Target, ribonuclease P protein component 2 from an unclassified Candidatus Bathyarchaeota archaeon: MPVRGIRRRYLLFNVSTESTPPEKAIWETLRDSILTLYGSKGLSLIDPNLIEYNVETRNGIVRCTHDTERFLRASLASIVNISCTPAAVRIQRTSGTIKALRKKAGIEKPKKEARS

Starting nanobody, numbered sequentially along the chain like the target: QVQLVETGGGLVQAGGSLRLSCAASGRTSSILIMAWFRQAPGTEREFVALITRRGRSSYADSVKGRFVISRDNDKNMAYLQMNSLKSEDTAIYYCGAIAEPRAVPFDNPEGYDYWGQGTQVTVSS

Here is the predicted structure of the unmutated complex.
């Protein structure tokens, strides 16, 4: 059942910037950073997937392969612009499960709790 | 503080096979990528194959389908099985390792922190 490369790592990150970049811009910046640093072989090995991104909080979750997390960390750390606006990406936690990241970030609580 | 030692090189006839071994010692738990490169006289060091800690691999187009890289983490070994050898495979083969990520593609030797001394492979007609 499980094969090589099935084990995943999930990174919770926040974007520090003065703008409100959309999810597409976040993804393209992340992918392009990986391509710039590590090329197409690196992109294939890291196998990044932007699981979610909240434009209001600027919190996001990105998935990679377990054994390439340090390369993804380096790629995120190298980001200094998003859509020509200064930006930085801060990794807040990592986990092997997306549920653990959502719980810690407070994003697992559905909209039904939005009323105070 | 990783040492890499290659073995298994030698003289082989075209169409034959060889298996190279790379033994790692020292802080081997820090190794993220192990790779084989090769260098023929008068050329630059050329990427051959790499393998991640969990066994995912990538190959240069020139060796795809003929060479197989593998890794035994318990023994701190990487292997390169070379089949259907050609005269253009003649080179010194180097084992390399990445322990600290750099901003350099994986097929670029400048991204590798450690190197072995190399082992000669000579493919005769």

The site was mostly helical, taking in target Leu37, Tyr38, Lys41, Gly42, Leu45, Arg70 and Phe71, with loop residues Arg7, His66 and Asp67 alongside. All structures and binding changes here were predicted by computation, and none was checked by measurement. Each trial was compared with the parent, meaning the best design up to that point.

Trial 1 combined Ile98→Val and Phe106→Met in CDR3. Ile98 had rested on target Phe71, and Phe106 on target Tyr38, Gly42, Leu45 and Phe71. With both introduced, predicted affinity fell, and the parent stayed. Val98 only grazed Phe71, and Met106 no longer reached Leu45. Both thinned the hydrophobic packing, so neither could be blamed alone.

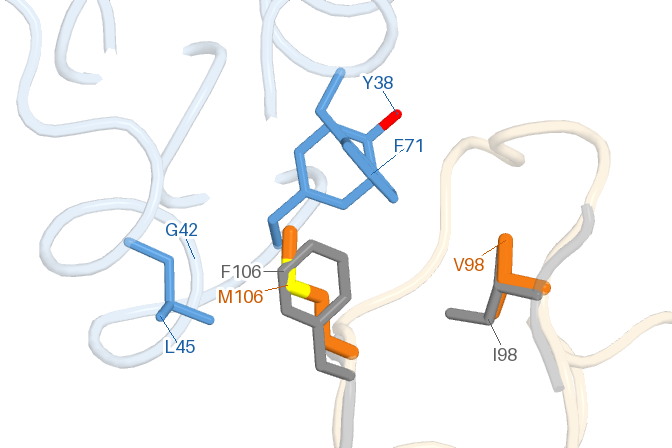
Ile98→Val and Phe106→Met by target Tyr38, Gly42, Leu45 and Phe71, with old side chains gray, new ones orange and target residues blue. Each close-up shows one of several predicted models, with close polar atoms joined by dashes; the description keeps to bonds found in a majority of the models.

Trial 2 made Phe106→Arg, replacing the ring that lay across those same four target residues. Affinity was expected to decrease sharply, and the substitution was dropped. No reliable binding pose emerged, probably because a charged group is costly to bury against such a nonpolar patch.

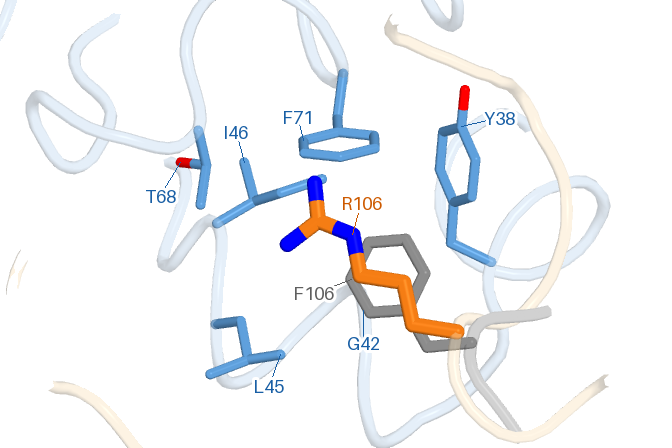
Phe106→Arg, laid onto the parent's pose, with target Tyr38, Leu45 and Phe71.

Trial 3 tried Phe106→Trp on that patch of target Tyr38, Gly42, Leu45 and Phe71. Modelled binding rose, and this became the parent. Trp106 kept all four contacts and added target Ile46, so the larger ring system seemed to fill the space more completely. Binder Asp107 also settled against target Lys41, while binder Leu50 left target Leu45.

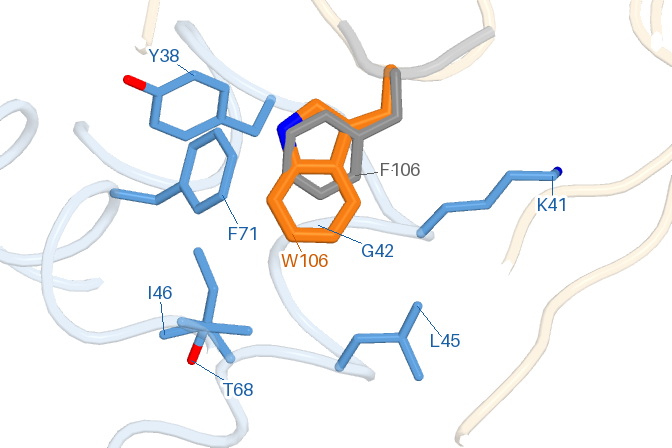
Phe106→Trp among target Tyr38, Gly42, Leu45, Ile46 and Phe71.

Trial 4 paired Ser58→Gly in CDR2 with Pro105→Leu in CDR3. Ser58 had just brushed target Lys41 and Leu45, and Pro105 had sat against target Tyr38. The pair greatly weakened predicted affinity and was discarded. The complex could not be modelled with confidence. Adding a glycine and removing a proline can each loosen a backbone, but their effects were not separated.

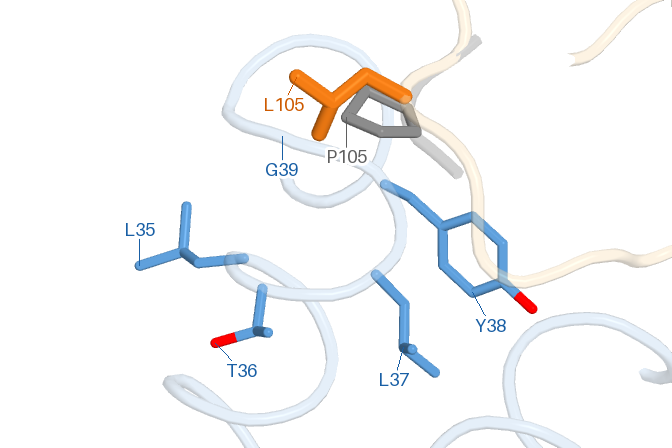
Pro105→Leu near target Leu37, Tyr38 and Gly39.

Trial 5 was Thr52→Tyr, at a CDR2 residue that hydrogen-bonded to target Asp67. It was computed to be strongly unfavorable for binding, so Thr52 remained. The variant had no dependable pose. A bulky ring probably could neither fit there nor place its hydroxyl where threonine's had been.

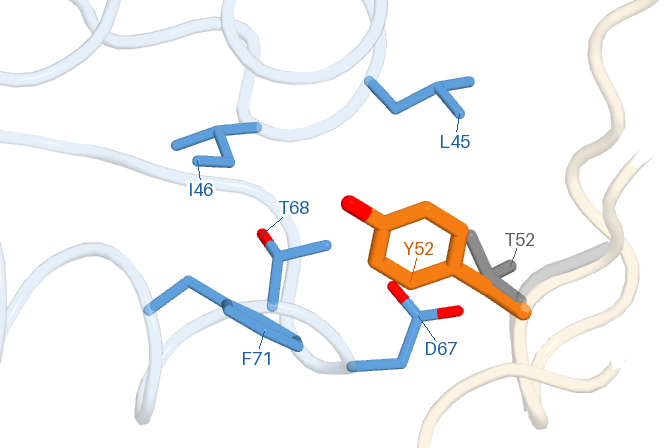
Thr52→Tyr, laid onto the parent's pose, near target Leu45, Asp67 and Phe71.

Trial 6 made Trp106→Ser, where the indole had covered target Tyr38, Gly42, Leu45, Ile46 and Phe71. With serine introduced, predicted affinity fell steeply, and the parent was kept. No convincing complex formed in the model, presumably because a small polar side chain left the hydrophobic patch unfilled.

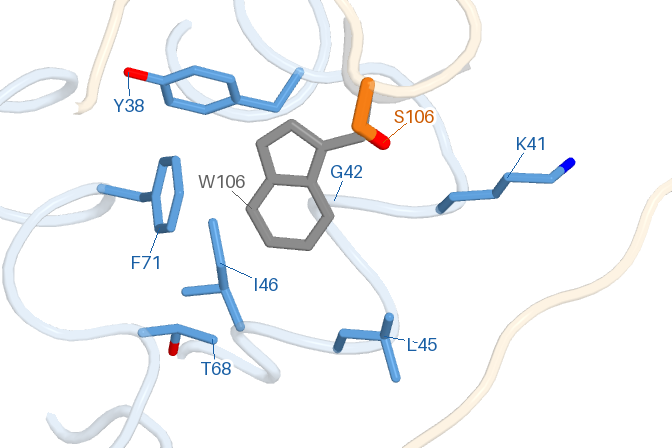
Trp106→Ser, laid onto the parent's pose, with target Tyr38, Leu45, Ile46 and Phe71.

Trial 7 put Trp106→Tyr against the same five target residues. Affinity was expected to decrease greatly, and tryptophan stayed. Here too the pose was unreliable. Since phenylalanine had been accommodated, the likely trouble was tyrosine's hydroxyl, which may have been crowded or buried without a partner.

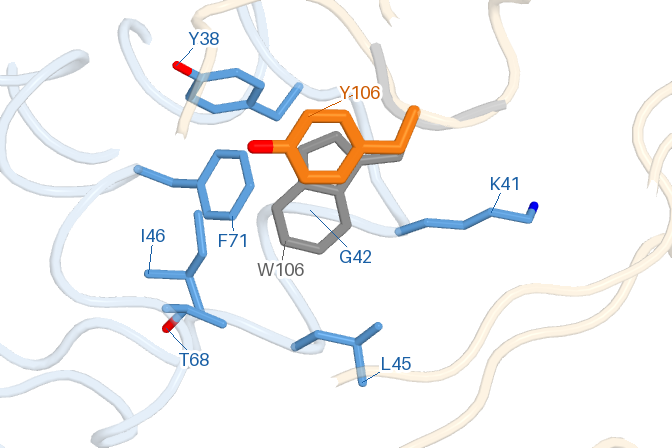
Trp106→Tyr, laid onto the parent's pose, with target Tyr38, Gly42, Leu45 and Phe71.

Trial 8 tested Trp106→Leu, again replacing the indole on that five-residue patch. Modelled binding dropped, though less severely, and leucine was not adopted. Leu106 touched only target Tyr38 and Phe71, while binder Thr52 picked up target Leu45. Leucine apparently had suitable chemistry but too little surface to span the patch.

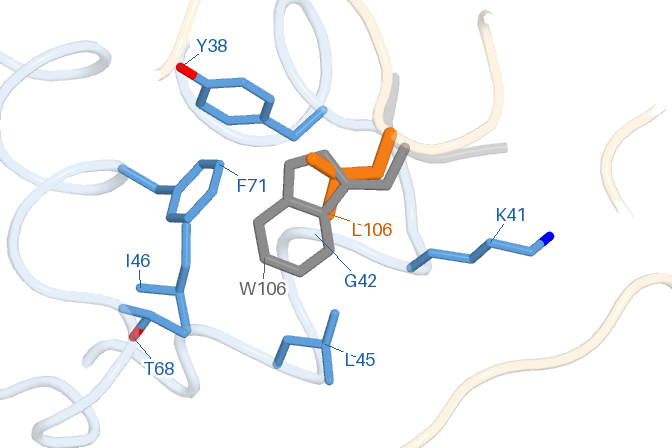
Trp106→Leu among target Tyr38, Gly42, Leu45, Ile46 and Phe71.

Trial 9 made Asp107→Tyr in CDR3, where the aspartate had leaned on target Lys41. This weakened predicted affinity by a wide margin and was set aside. Tyr107 found no lasting contact. Binder Arg54 gained target His66, but binder Phe47 left Lys41, binder Arg56 lost a salt bridge to target Asp67, and binder Val104 lost its backbone hydrogen bond to target Leu37. Such scattered losses suggested that the bulky ring shifted how the nanobody sat.

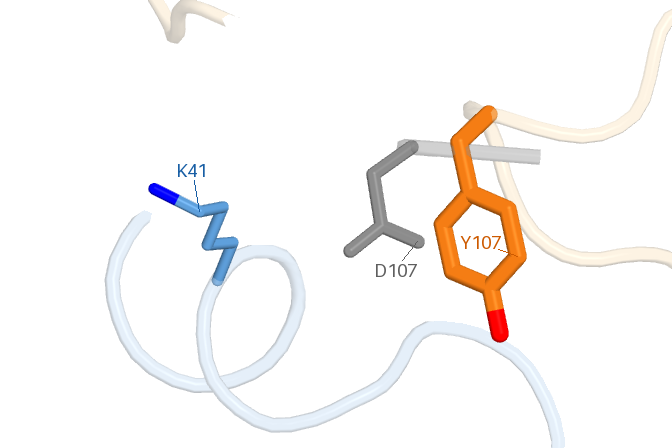
Asp107→Tyr beside target Lys41.

Trial 10 was Val104→Ala, at a CDR3 residue bonded backbone to backbone with target Leu37. It was predicted to favor binding and joined Trp106 in the parent. The Leu37 bond survived, and Trp106 replaced binder Arg102 as a backbone hydrogen-bond partner of target Tyr38. In CDR2, Thr52 gained packing on target Leu45 and Arg53 a backbone hydrogen bond to target Asp67. The smaller side chain may have let CDR3 settle more snugly.

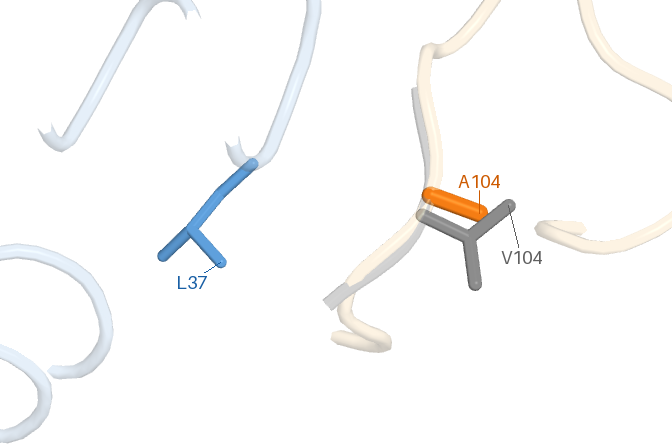
Val104→Ala beside target Leu37.

Trial 11 combined Arg54→Glu in CDR2 with Gly111→Ala in CDR3. Arg54 had pressed against target Asp67, bonding to it through the backbone, and against the like-charged target Arg7. Gly111 had made no stable contact. With both introduced, computed affinity rose, and both were carried forward. Glu54 formed a salt bridge with Arg7 and a hydrogen bond with target His66, and kept the backbone bond, though its charge now lay near Asp67's. Turning repulsion into attraction was a plausible explanation, but Ala111, still without a steady contact, could have helped by stiffening the loop.

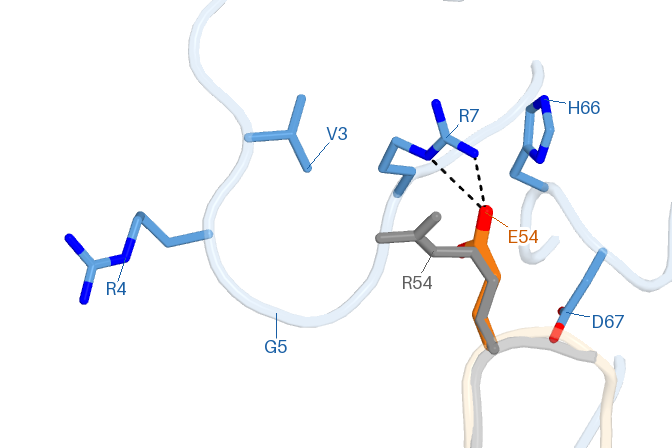
Arg54→Glu near target Arg7, His66 and Asp67.

Trial 12 made Arg56→Gln in CDR2. The arginine had lain along target Ile6 and Leu45 and hydrogen-bonded to the Leu45 backbone. Affinity was expected to decrease, so Arg56 stayed. Gln56 kept the packing but not the bond, perhaps for lack of reach. Binder Glu54 gained contacts with target Arg7, but binder Thr52 and Arg53 lost their hydrogen bonds to target Asp67, and Thr52 came off Leu45.

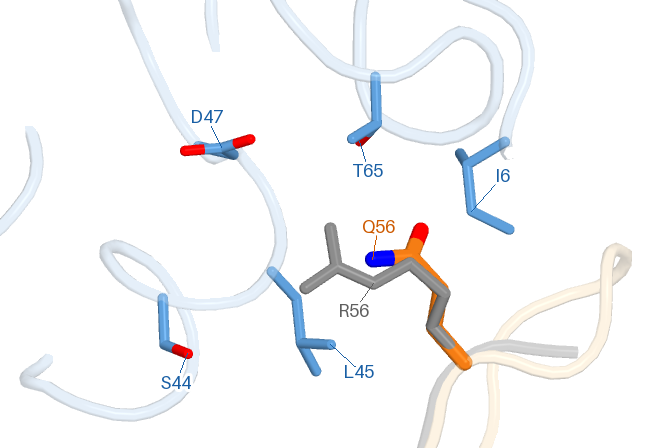
Arg56→Gln near target Ile6, Leu45 and Thr65.

Trial 13 tried Ala104→Ile, at the residue whose backbone paired with target Leu37. Modelled binding dropped, and alanine was retained. The pairing held, and binder Arg102, Ala103 and Pro105 regained earlier contacts with target Leu37 and Tyr38. However, Trp106 lost its backbone bond to Tyr38, binder Ser58 its hydrogen bond to target Lys41, and Pro105 its contact with target Gly39. This resembled the arrangement with valine, suggesting that β-branched bulk held the loop in a less favorable position.

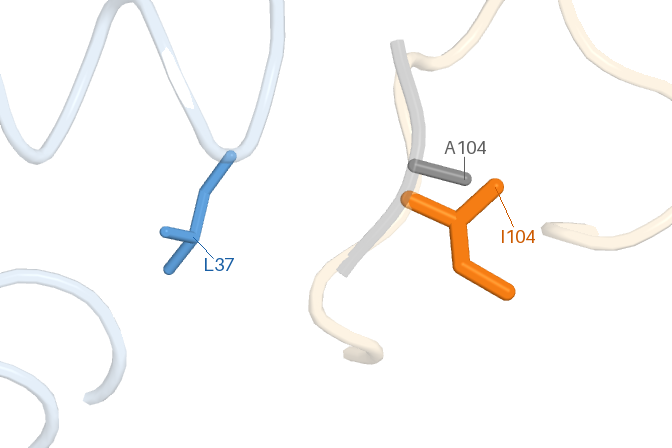
Ala104→Ile beside target Leu37.

Trial 14 was Leu32→Tyr in CDR1, where leucine had rested on target Arg70 and Phe71. It weakened predicted affinity and was not kept. Tyr32 held both contacts and added a hydrogen bond to Arg70, and binder Leu50 returned to target Leu45, but binder Ile33 lost Phe71. That loss may have outweighed the gains, though the contacts did not clearly explain the result.

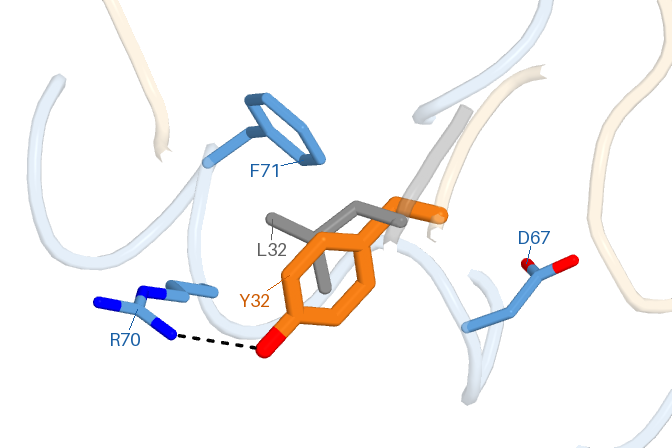
Leu32→Tyr near target Asp67, Arg70 and Phe71.

Trial 15 made Asp107→Thr, at the residue lying against target Lys41. It was computed to be roughly neutral for binding, and the parent stood. Thr107 still touched Lys41, although binder Pro105 lost target Gly39. Taken with the tyrosine result, this suggested that compact size mattered more here than negative charge.

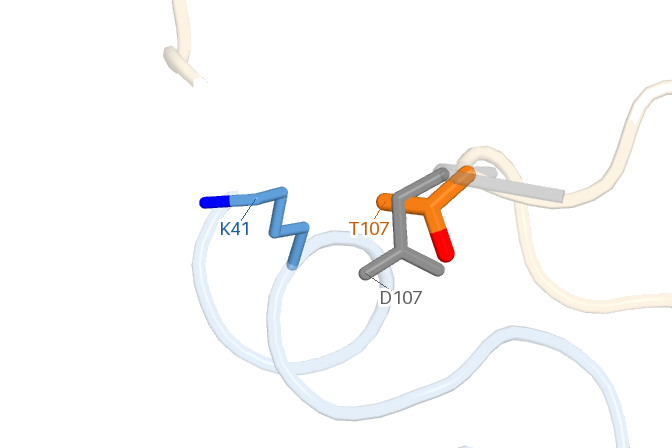
Asp107→Thr beside target Lys41.

Trial 16 tested Pro101→Val in CDR3, where proline had packed against target Arg70 and Phe71. With valine introduced, predicted affinity held about steady, so proline stayed. Val101 kept both contacts and added target Tyr38, while binder Leu50 reached target Leu45 and Trp106 reached target Lys41. Either small nonpolar residue seemed adequate, and the extra contacts brought no clear benefit.

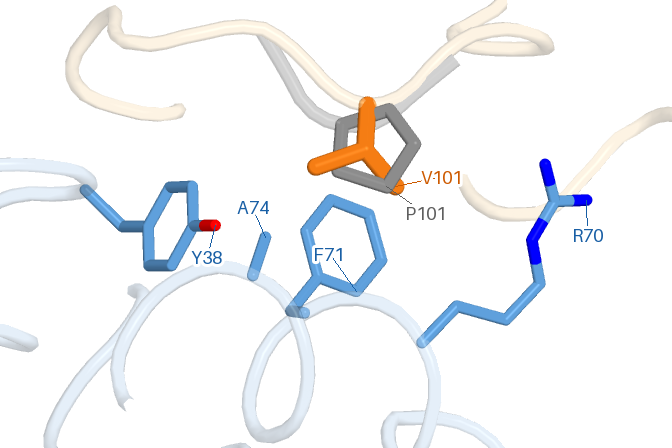
Pro101→Val among target Tyr38, Arg70, Phe71 and Ala74.

The best design overall came from trial 11 and carried Arg54→Glu, Val104→Ala, Phe106→Trp and Gly111→Ala. It was predicted to bind far better than the starting nanobody, with a confidently modelled interface.

Final sequence: QVQLVETGGGLVQAGGSLRLSCAASGRTSSILIMAWFRQAPGTEREFVALITREGRSSYADSVKGRFVISRDNDKNMAYLQMNSLKSEDTAIYYCGAIAEPRAAPWDNPEAYDYWGQGTQVTVSS

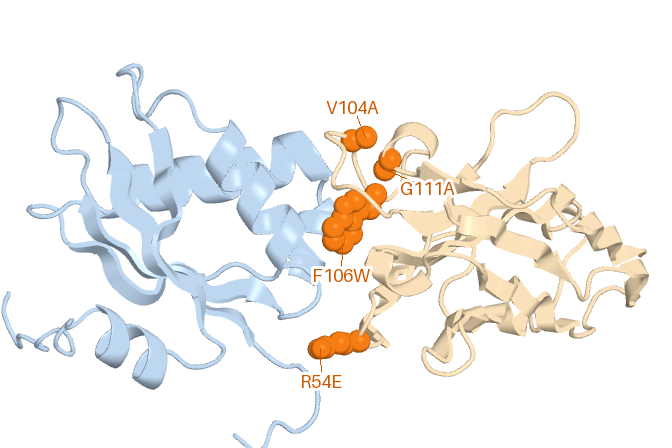
The final complex, with the target pale blue, the binder pale orange and side chains that differ from the start as orange spheres.

Above all, the predictions favored a large hydrophobic aromatic at binder position 106, best of all tryptophan, covering target Tyr38, Gly42, Leu45, Ile46 and Phe71. Leucine fell short, and arginine, serine and tyrosine fared far worse. Nearby, they favored alanine at binder position 104, with backbone pairing to target Leu37 and Tyr38, and a compact residue at 107 against target Lys41. Binder Leu32, Ile33, Ile98 and Pro101 (or valine) gave nonpolar cover to target Phe71, while binder Glu100 kept an untested salt bridge to target Arg70.

In CDR2, the predictions favored a small hydrogen-bonding Thr52 facing target Asp67 and a long Arg56 reaching the backbone of target Leu45. Glu54 complemented target Arg7, though it was only tested together with Ala111. They argued against tyrosine at binder positions 32, 52 and 107, β-branched residues at 104, and making Ser58→Gly and Pro105→Leu together.